Side-chain edits in a nanobody against a YCII-related domain-containing protein

The target was a YCII-related domain-containing protein, or possibly one domain of it: MKEFALIFRLKDISDFKPSPEQMQERMNWLGGIAAQNKIVDKGNTLLPSPESAKTIQPNNVVTDGPYTEIKEFISGYLVVKAENIEEAVEMAKGNPIFDQVGGSIEVREVLKRD

The starting nanobody, numbered sequentially along its chain, was: QVQLVESGGGLVQPGGSLRLSCAASGFTFGYYLDNWVRQPPGKGLEWVSAISWSDGTTYYADSVEGRFTIIRDNDKKMVYLQMTSLKTEDTAVYYCARVDLYDLIIGLLFLDPEGQGTQVTVSS

Predicted starting complex, target first:
Amino acid sequence: MKEFALIFRLKDISDFKPSPEQMQERMNWLGGIAAQNKIVDKGNTLLPSPESAKTIQPNNVVTDGPYTEIKEFISGYLVVKAENIEEAVEMAKGNPIFDQVGGSIEVREVLKRD
Amino acid sequence: QVQLVESGGGLVQPGGSLRLSCAASGFTFGYYLDNWVRQPPGKGLEWVSAISWSDGTTYYADSVEGRFTIIRDNDKKMVYLQMTSLKTEDTAVYYCARVDLYDLIIGLLFLDPEGQGTQVTVSS
Repeated sequence: MKEFALIFRLKDISDFKPSPEQMQERMNWLGGIAAQNKIVDKGNTLLPSPESAKTIQPNNVVTDGPYTEIKEFISGYLVVKAENIEEAVEMAKGNPIFDQVGGSIEVREVLKRD
Repeated sequence: QVQLVESGGGLVQPGGSLRLSCAASGFTFGYYLDNWVRQPPGKGLEWVSAISWSDGTTYYADSVEGRFTIIRDNDKKMVYLQMTSLKTEDTAVYYCARVDLYDLIIGLLFLDPEGQGTQVTVSS
């Protein structure tokens, strides 16, 4: 099997207050992938606040916050295994992030290590 | 990081009451919710209730609303679940779990309870 990084991005969100239904939906998605033994790395959520992120660029430029050239920020990641990228995309489609404004998942194949 | 320890389970009759406790130790950065989840016999995890650390807002699954009350004691670093009017379908192992707000937003919610849980058995 191949390994794929799922890279989560969001746009500006100020407050999110979950409903009970949203809480259960999040559990259902990740629990379903874990039950198939397709989790390689459970990943992490990445904090976007200026005190929790820096961006370093050429000529000694350091800015607060995550890289936002496209007006989105990486909010988290995990790594799954799948036969091919089409399967990895189908796994990602069920995630509830798409209900959020500007939510997206980028699917990237991981370079195989020996 | 944070450790969560459940207690207060037991055997009760239908219609009875019980209070579960969740003791938190350690530290969590940022905003979070403390949750009760349960695992009925032979079934997966079912979300029960949550309380927001930031403003104290409480949330309940439909199956327990009106019967269960989640309570936070900031001084003691405790979260409780006061259960009343218990039914046989409430039989489960109950766990507490802390959820970071951003995990919830992006759907990376890993509810992998760290404690042993506390058994609640409702039977005649």

All structures and changes in binding described here were computed, not measured.

Trial 1 made the binder edits Leu101→Ile/Phe110→Trp. Leu101 had only grazed the target's Phe16, while Phe110 lay against its Leu30 and Lys42. The pair was predicted to strengthen binding, and the variant became the incumbent, the design on which further edits were made. Ile101 stayed peripheral, but Trp110 kept both contacts and added a hydrogen bond to the Lys42 backbone. Tryptophan's ring NH, which phenylalanine lacks, offered a plausible reason, although neither edit was tested alone.

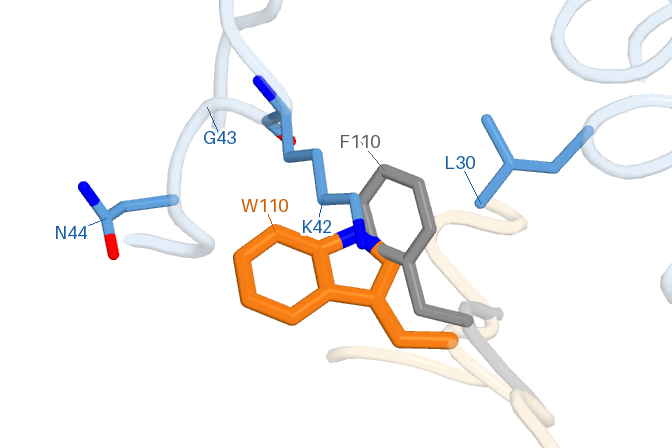
Phe110→Trp, with the old side chain gray, the new one orange, and target residues Leu30, Lys42, Gly43 and Asn44 blue. These views use one predicted model apiece and draw its polar contacts as dashes; the description keeps to bonds found in a majority of the models.

Trial 2 introduced Leu109→Met/Leu111→Val, where the leucines had touched the target's Arg26 and Met27, respectively. Grafting these edits onto the incumbent greatly improved its predicted grip, and both were kept. Met109 spanned the target's helical residues Met23, Arg26 and Met27, while Val111 still met Met27. Flexible methionine may have followed the helix better than branched leucine, though contacts also shifted elsewhere.

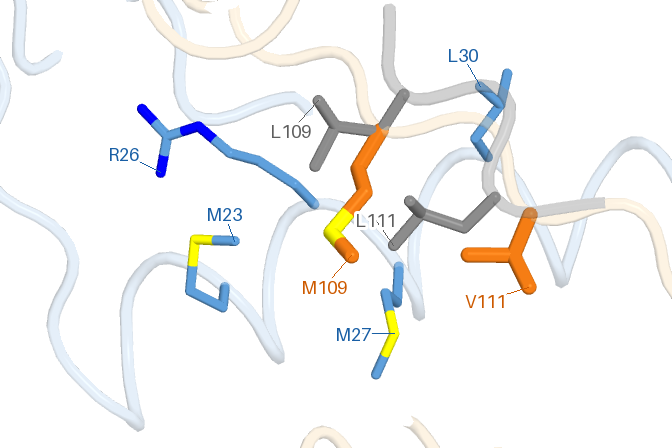
Leu109→Met/Leu111→Val beside target residues Met23, Arg26, Met27 and Leu30.

In trial 3, Asp103→Gln/Met109→Phe replaced an aspartate hydrogen-bonded to the target's Thr45 and the methionine lying along the helix. In the model, the binder appeared worse at binding, so the incumbent stayed. Phe109 reached the same residues as methionine, whereas Gln103 touched Thr45 without bonding to it. Losing that bond may have mattered, but the binder's Asp100 gained one to Thr45, leaving the explanation incomplete.

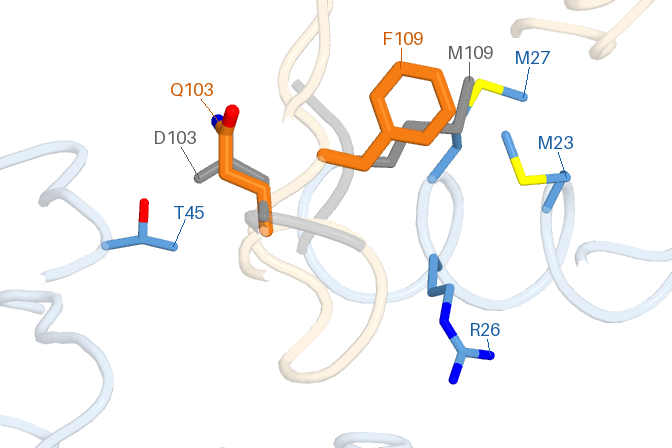
Asp103→Gln/Met109→Phe with target residues Met23, Arg26, Met27 and Thr45.

Trial 4 tested Tyr59→Val/Trp110→Gln. Tyr59 had rested on the target's Pro18, and Trp110 on its Leu30, Ile39 and Lys42. The modelled variant seemed to bind far less strongly than the incumbent and was dropped. Val59 touched the target's Pro20 instead, and Gln110 bonded to the Lys42 backbone but lost the ring's nonpolar contacts. A hydrogen bond alone probably could not replace that broad surface, though position 59 may have shared the blame.

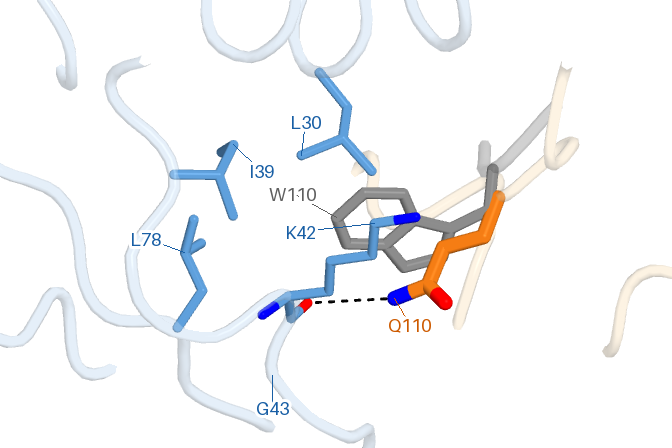
Trp110→Gln among target residues Leu30, Ile39, Lys42, Gly43 and Leu78.

Trial 5 combined Ile101→Met/Met109→Trp/Val111→Met. On the target, Ile101 had contacted Phe16, Met109 had covered Met23, Arg26 and Met27, and Val111 had met Met27. With these edits in place, the binder was predicted to outbind the incumbent, and it took over that role. All three new residues kept those partners, and the backbone of the binder's Ile105 gained a hydrogen bond to Arg26. Longer or larger side chains may have filled the same sites more completely, but none could be credited individually.

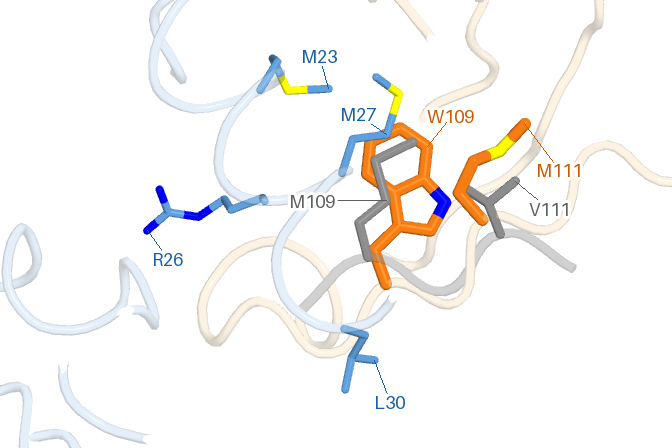
Met109→Trp/Val111→Met beside target residues Met23, Arg26, Met27 and Leu30.

Trial 6 brought in Leu104→Tyr/Trp109→Pro. Both old residues had touched the target's Met23 and Arg26, with Leu104 also reaching Phe16 and Trp109 reaching Met27. The edits were expected to weaken the complex greatly and were discarded. Tyr104 kept Met23 and a backbone hydrogen bond to Arg26 but lost Phe16, while Pro109 touched only the target's Leu30. Proline is small and constrains the backbone, so it probably uncovered the helix and may have distorted the binder's loop.

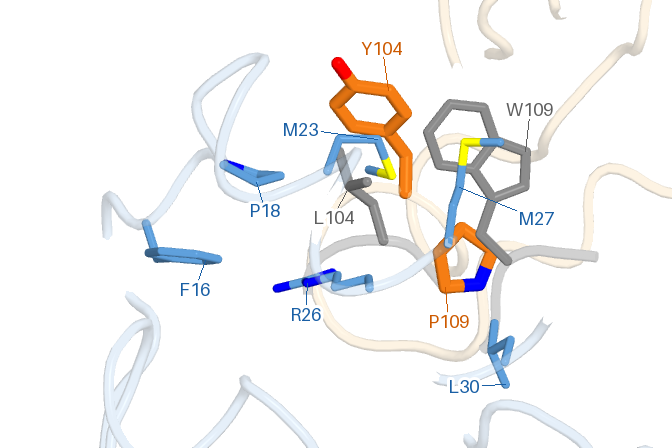
Leu104→Tyr/Trp109→Pro with target residues Phe16, Pro18, Met23, Arg26, Met27 and Leu30.

Trial 7 made the edits Ile106→Ser/Trp109→Met. Ile106 had nestled among the target's Phe8, Thr45, Ser75 and Ile97, while Trp109 lay along the helix. The pair weakened predicted binding and was not kept. Ser106 hydrogen-bonded to Thr45 but lost Phe8 and Ile97, and Met109 missed the target's Met27. The new polar bond apparently did not repay the lost hydrophobic contact.

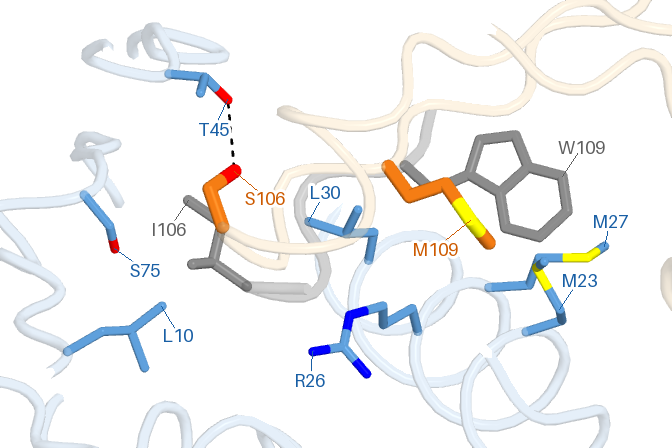
Ile106→Ser/Trp109→Met with target residues including Met23, Arg26, Met27, Thr45 and Ser75.

Trial 8 tested Tyr59→Met/Gly107→Trp. Tyr59 had leaned on the target's Lys17 and Pro18, while Gly107 only brushed its Arg26, Trp29, Leu30, Asn95 and Pro96. Adding these edits to the incumbent sharply loosened its computed grip, so neither was retained. Met59 lost Lys17. Trp107 reached the target's Gln22, Arg26, Pro96 and Ile97, but its binder neighbours Ile105 and Ile106 lost their backbone hydrogen bonds. The loop may have needed glycine's small size or flexibility to sit closely.

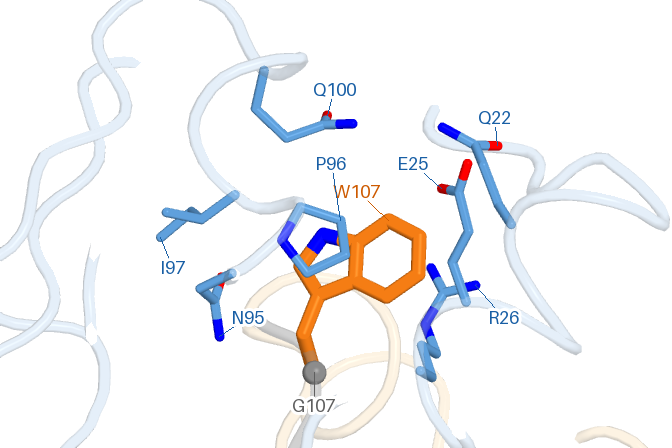
Gly107→Trp among target residues including Gln22, Arg26, Asn95, Pro96 and Ile97.

In trial 9, the edits were Leu104→Gln/Ile105→Tyr. Leu104 had contacted the target's Phe16, Met23 and Arg26, and Ile105 its Ile13, Phe16 and Gln100. In the model, this left the binder much worse at binding, and the incumbent stood. Gln104 lost Met23, while Tyr105 lost Gln100 and bonded to the backbone of the target's Ser14. Both glutamine and tyrosine at 104 had now shed contacts, suggesting that leucine's nonpolar shape fitted best, though each came with another edit.

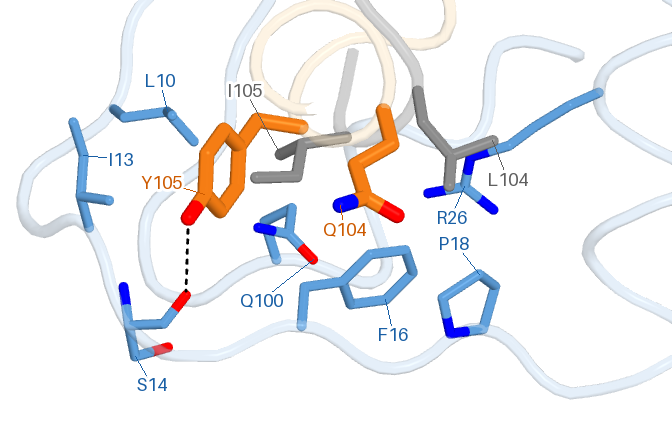
Leu104→Gln/Ile105→Tyr with target residues including Ile13, Ser14, Phe16, Arg26 and Gln100.

Trial 10 combined Ile106→Ser/Trp109→Met/Trp110→Phe. On the target, Ile106 had reached Phe8 and Ile97, Trp109 the helix, and Trp110 the patch of Leu30, Ala34, Ile39 and Lys42. The variant was predicted to bind far less strongly than the incumbent and was set aside. Ser106 again traded hydrophobic partners for a bond to the target's Thr45, Met109 kept the helix contacts, and Phe110 lost Ile39. Only Trp110→Phe distinguished this variant from the milder loss in trial 7, suggesting that the larger ring helped in this setting.

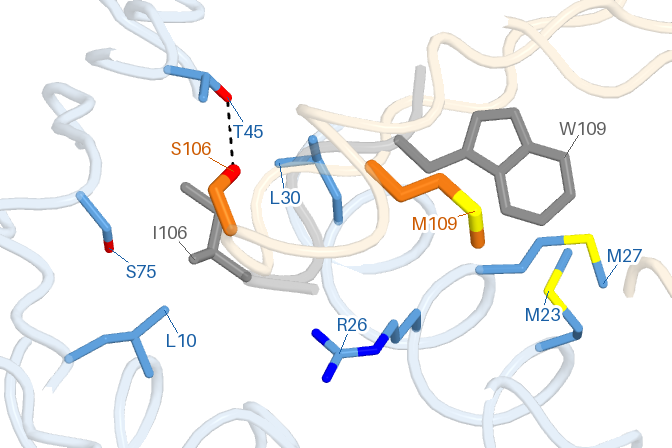
Ile106→Ser/Trp109→Met near target residues including Leu10, Met23, Met27, Thr45 and Ser75.

Trial 11 introduced Ile105→Arg/Trp110→Phe. Ile105 had touched the target's Ile13, Phe16 and Gln100, and Trp110 the patch around its Ile39. With these edits in place, the binder appeared roughly to match the incumbent in predicted binding, and did not replace it. Phe110 again lost Ile39. Arg105 exchanged Ile13 for the target's Leu10 and hydrogen-bonded to its Ser14 backbone. Arginine's long nonpolar stem and polar tip may have offset the smaller ring, or Phe110 may have cost little while Ile106 remained.

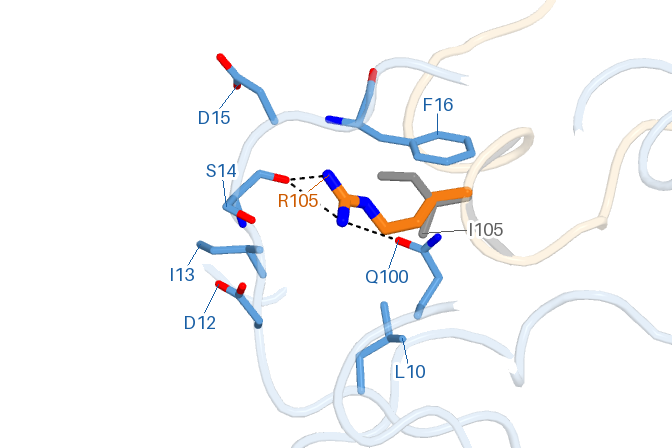
Ile105→Arg among target residues including Leu10, Ile13, Ser14, Phe16 and Gln100.

Trial 12 applied Ile106→Ser/Trp110→Phe, altering the residues that had occupied the target's Phe8 and Ile39 sites. The pair was expected to weaken the complex substantially and was rejected. Ser106 bonded to the target's Thr45 but again lost Phe8 and Ile97, and Phe110 retained only the target's Leu30. Keeping Trp109 did not rescue the combination, and the contrast with trial 11 pointed to serine at 106 as a likely liability.

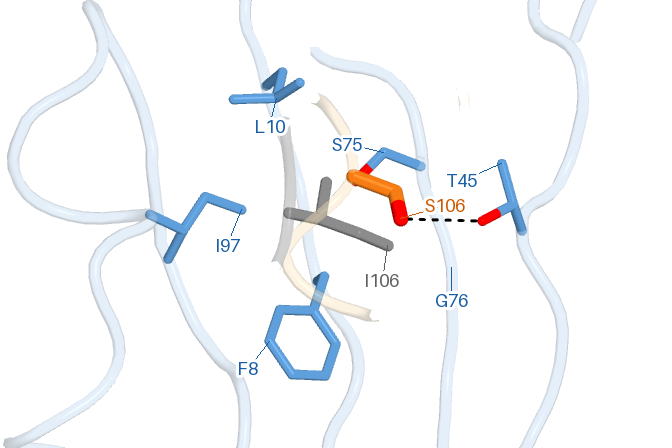
Ile106→Ser among target residues Phe8, Leu10, Thr45, Ser75, Gly76 and Ile97.

Trial 13 tested Tyr59→Asp/Ile106→Glu. Tyr59 had covered the target's Lys17 and Pro18, and Ile106 had sat against its strands at Phe8, Thr45 and Ser75. The edits greatly weakened computed binding and were not carried forward. Asp59 touched only the target's Pro20. Glu106 hydrogen-bonded to the target's Ser75 and Gly76 backbone but lost Thr45 and Ile97. Stripping water from a charged group is costly, and the new bonds probably did not cover that cost.

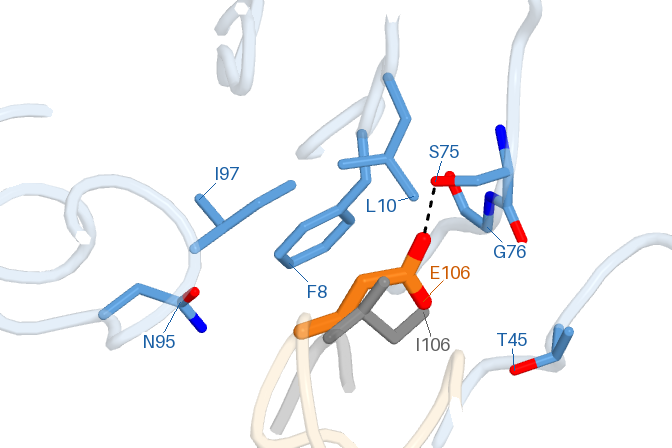
Ile106→Glu with target residues including Phe8, Thr45, Ser75, Gly76 and Ile97.

Trial 14 combined Thr57→Ile/Asp103→Pro/Trp109→Arg. On the target, Thr57 had skimmed Lys17, Asp103 had bonded to Thr45, and Trp109 had covered Met23, Arg26 and Met27. Grafting these onto the incumbent severely loosened its predicted grip, and all were dropped. The variant could not be placed reliably on the target, so contacts could not explain the result. A loop strained by proline, or repulsion between Arg109 and the target's Arg26, remained conjecture.

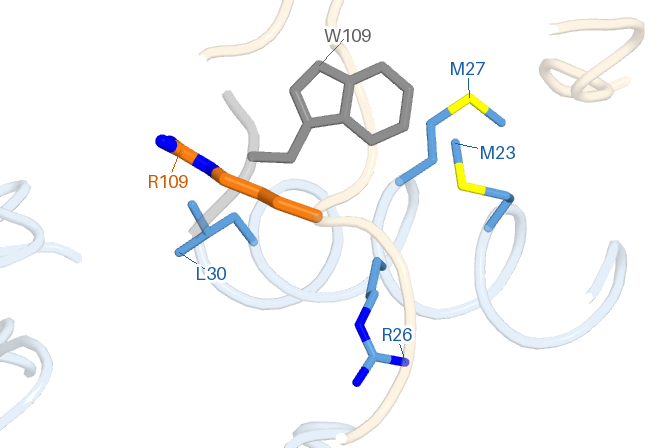
Trp109→Arg, laid onto the earlier design's pose, beside target residues Met23, Arg26, Met27 and Leu30.

In trial 15, the edits were Ile105→Val/Ile106→Thr. Ile105 had met the target's Ile13, Phe16 and Gln100, and Ile106 its Phe8, Thr45, Ser75 and Ile97. In the model, the binder came out far worse at binding, so both isoleucines stayed. Val105 touched the target's Leu10 and Phe16, while Thr106 kept only Phe8 and Ser75, hydrogen-bonding to the latter. Both positions lost their backbone hydrogen bonds, suggesting that even modest shortening could unseat this stretch of loop.

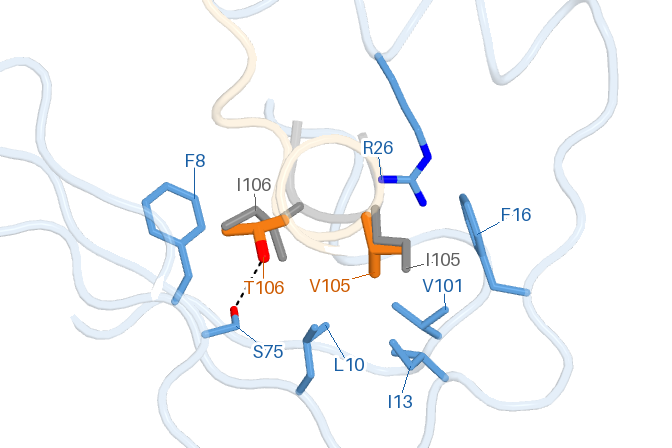
Ile105→Val/Ile106→Thr with target residues including Phe8, Leu10, Ile13, Phe16 and Ser75.

Trial 16 made the edits Tyr59→Lys/Trp109→Tyr. Tyr59 had lain on the target's Lys17 and Pro18, and Trp109 across its Met23, Arg26 and Met27. The modelled variant seemed to bind much less strongly than the incumbent and was not adopted. Lys59 scarcely reached Pro18, Tyr109 held only Met27, and the binder's Met111 lost Met27. Reduced coverage at both sites was the likely cause, with each edit's share unknown.

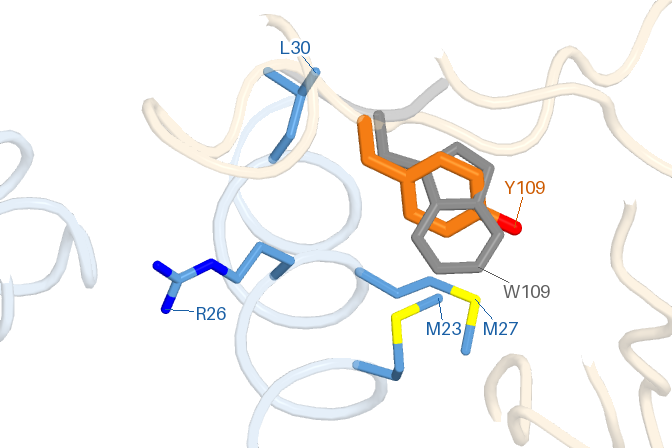
Trp109→Tyr beside target residues Met23, Arg26, Met27 and Leu30.

The best design overall came from trial 5. It differed from the start by Leu101→Met/Leu109→Trp/Phe110→Trp/Leu111→Met and was predicted to bind far better, with a confidently modelled interface.

Its sequence was: QVQLVESGGGLVQPGGSLRLSCAASGFTFGYYLDNWVRQPPGKGLEWVSAISWSDGTTYYADSVEGRFTIIRDNDKKMVYLQMTSLKTEDTAVYYCARVDMYDLIIGLWWMDPEGQGTQVTVSS

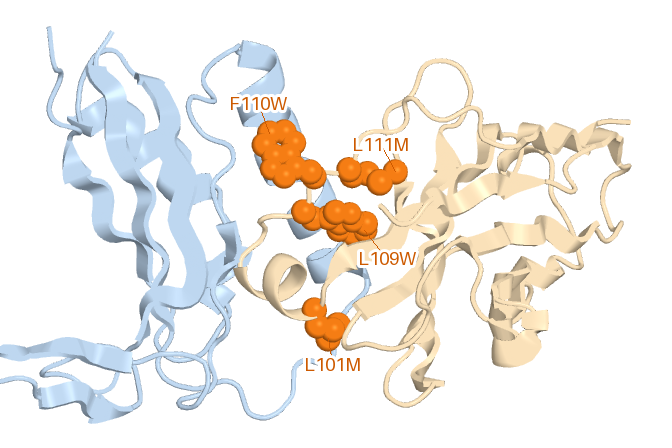
The whole final complex, with the target pale blue, the binder pale orange, and side chains that differ from the start as orange spheres.

The predictions favored a largely hydrophobic binder loop from positions 101 to 111. Tryptophan at 109 and methionine at 111 covered the target's helix around Met27, tryptophan at 110 spanned its Leu30, Ala34, Ile39 and Lys42, and methionine at 101 met its Phe16. The favored binder also kept leucine at 104, isoleucine at 106, glycine at 107, aspartate at 103 for the target's Thr45, and tyrosine at 59 over its Pro18. Position 105 suited isoleucine but tolerated arginine alongside Phe110.

Because edits came in groups, the warnings were inferences: the predictions disfavored polar or charged residues at 106, bulk at 107, proline within the loop, and replacement of Leu104 or Tyr59. New hydrogen bonds were best added where the nonpolar contact around them was preserved.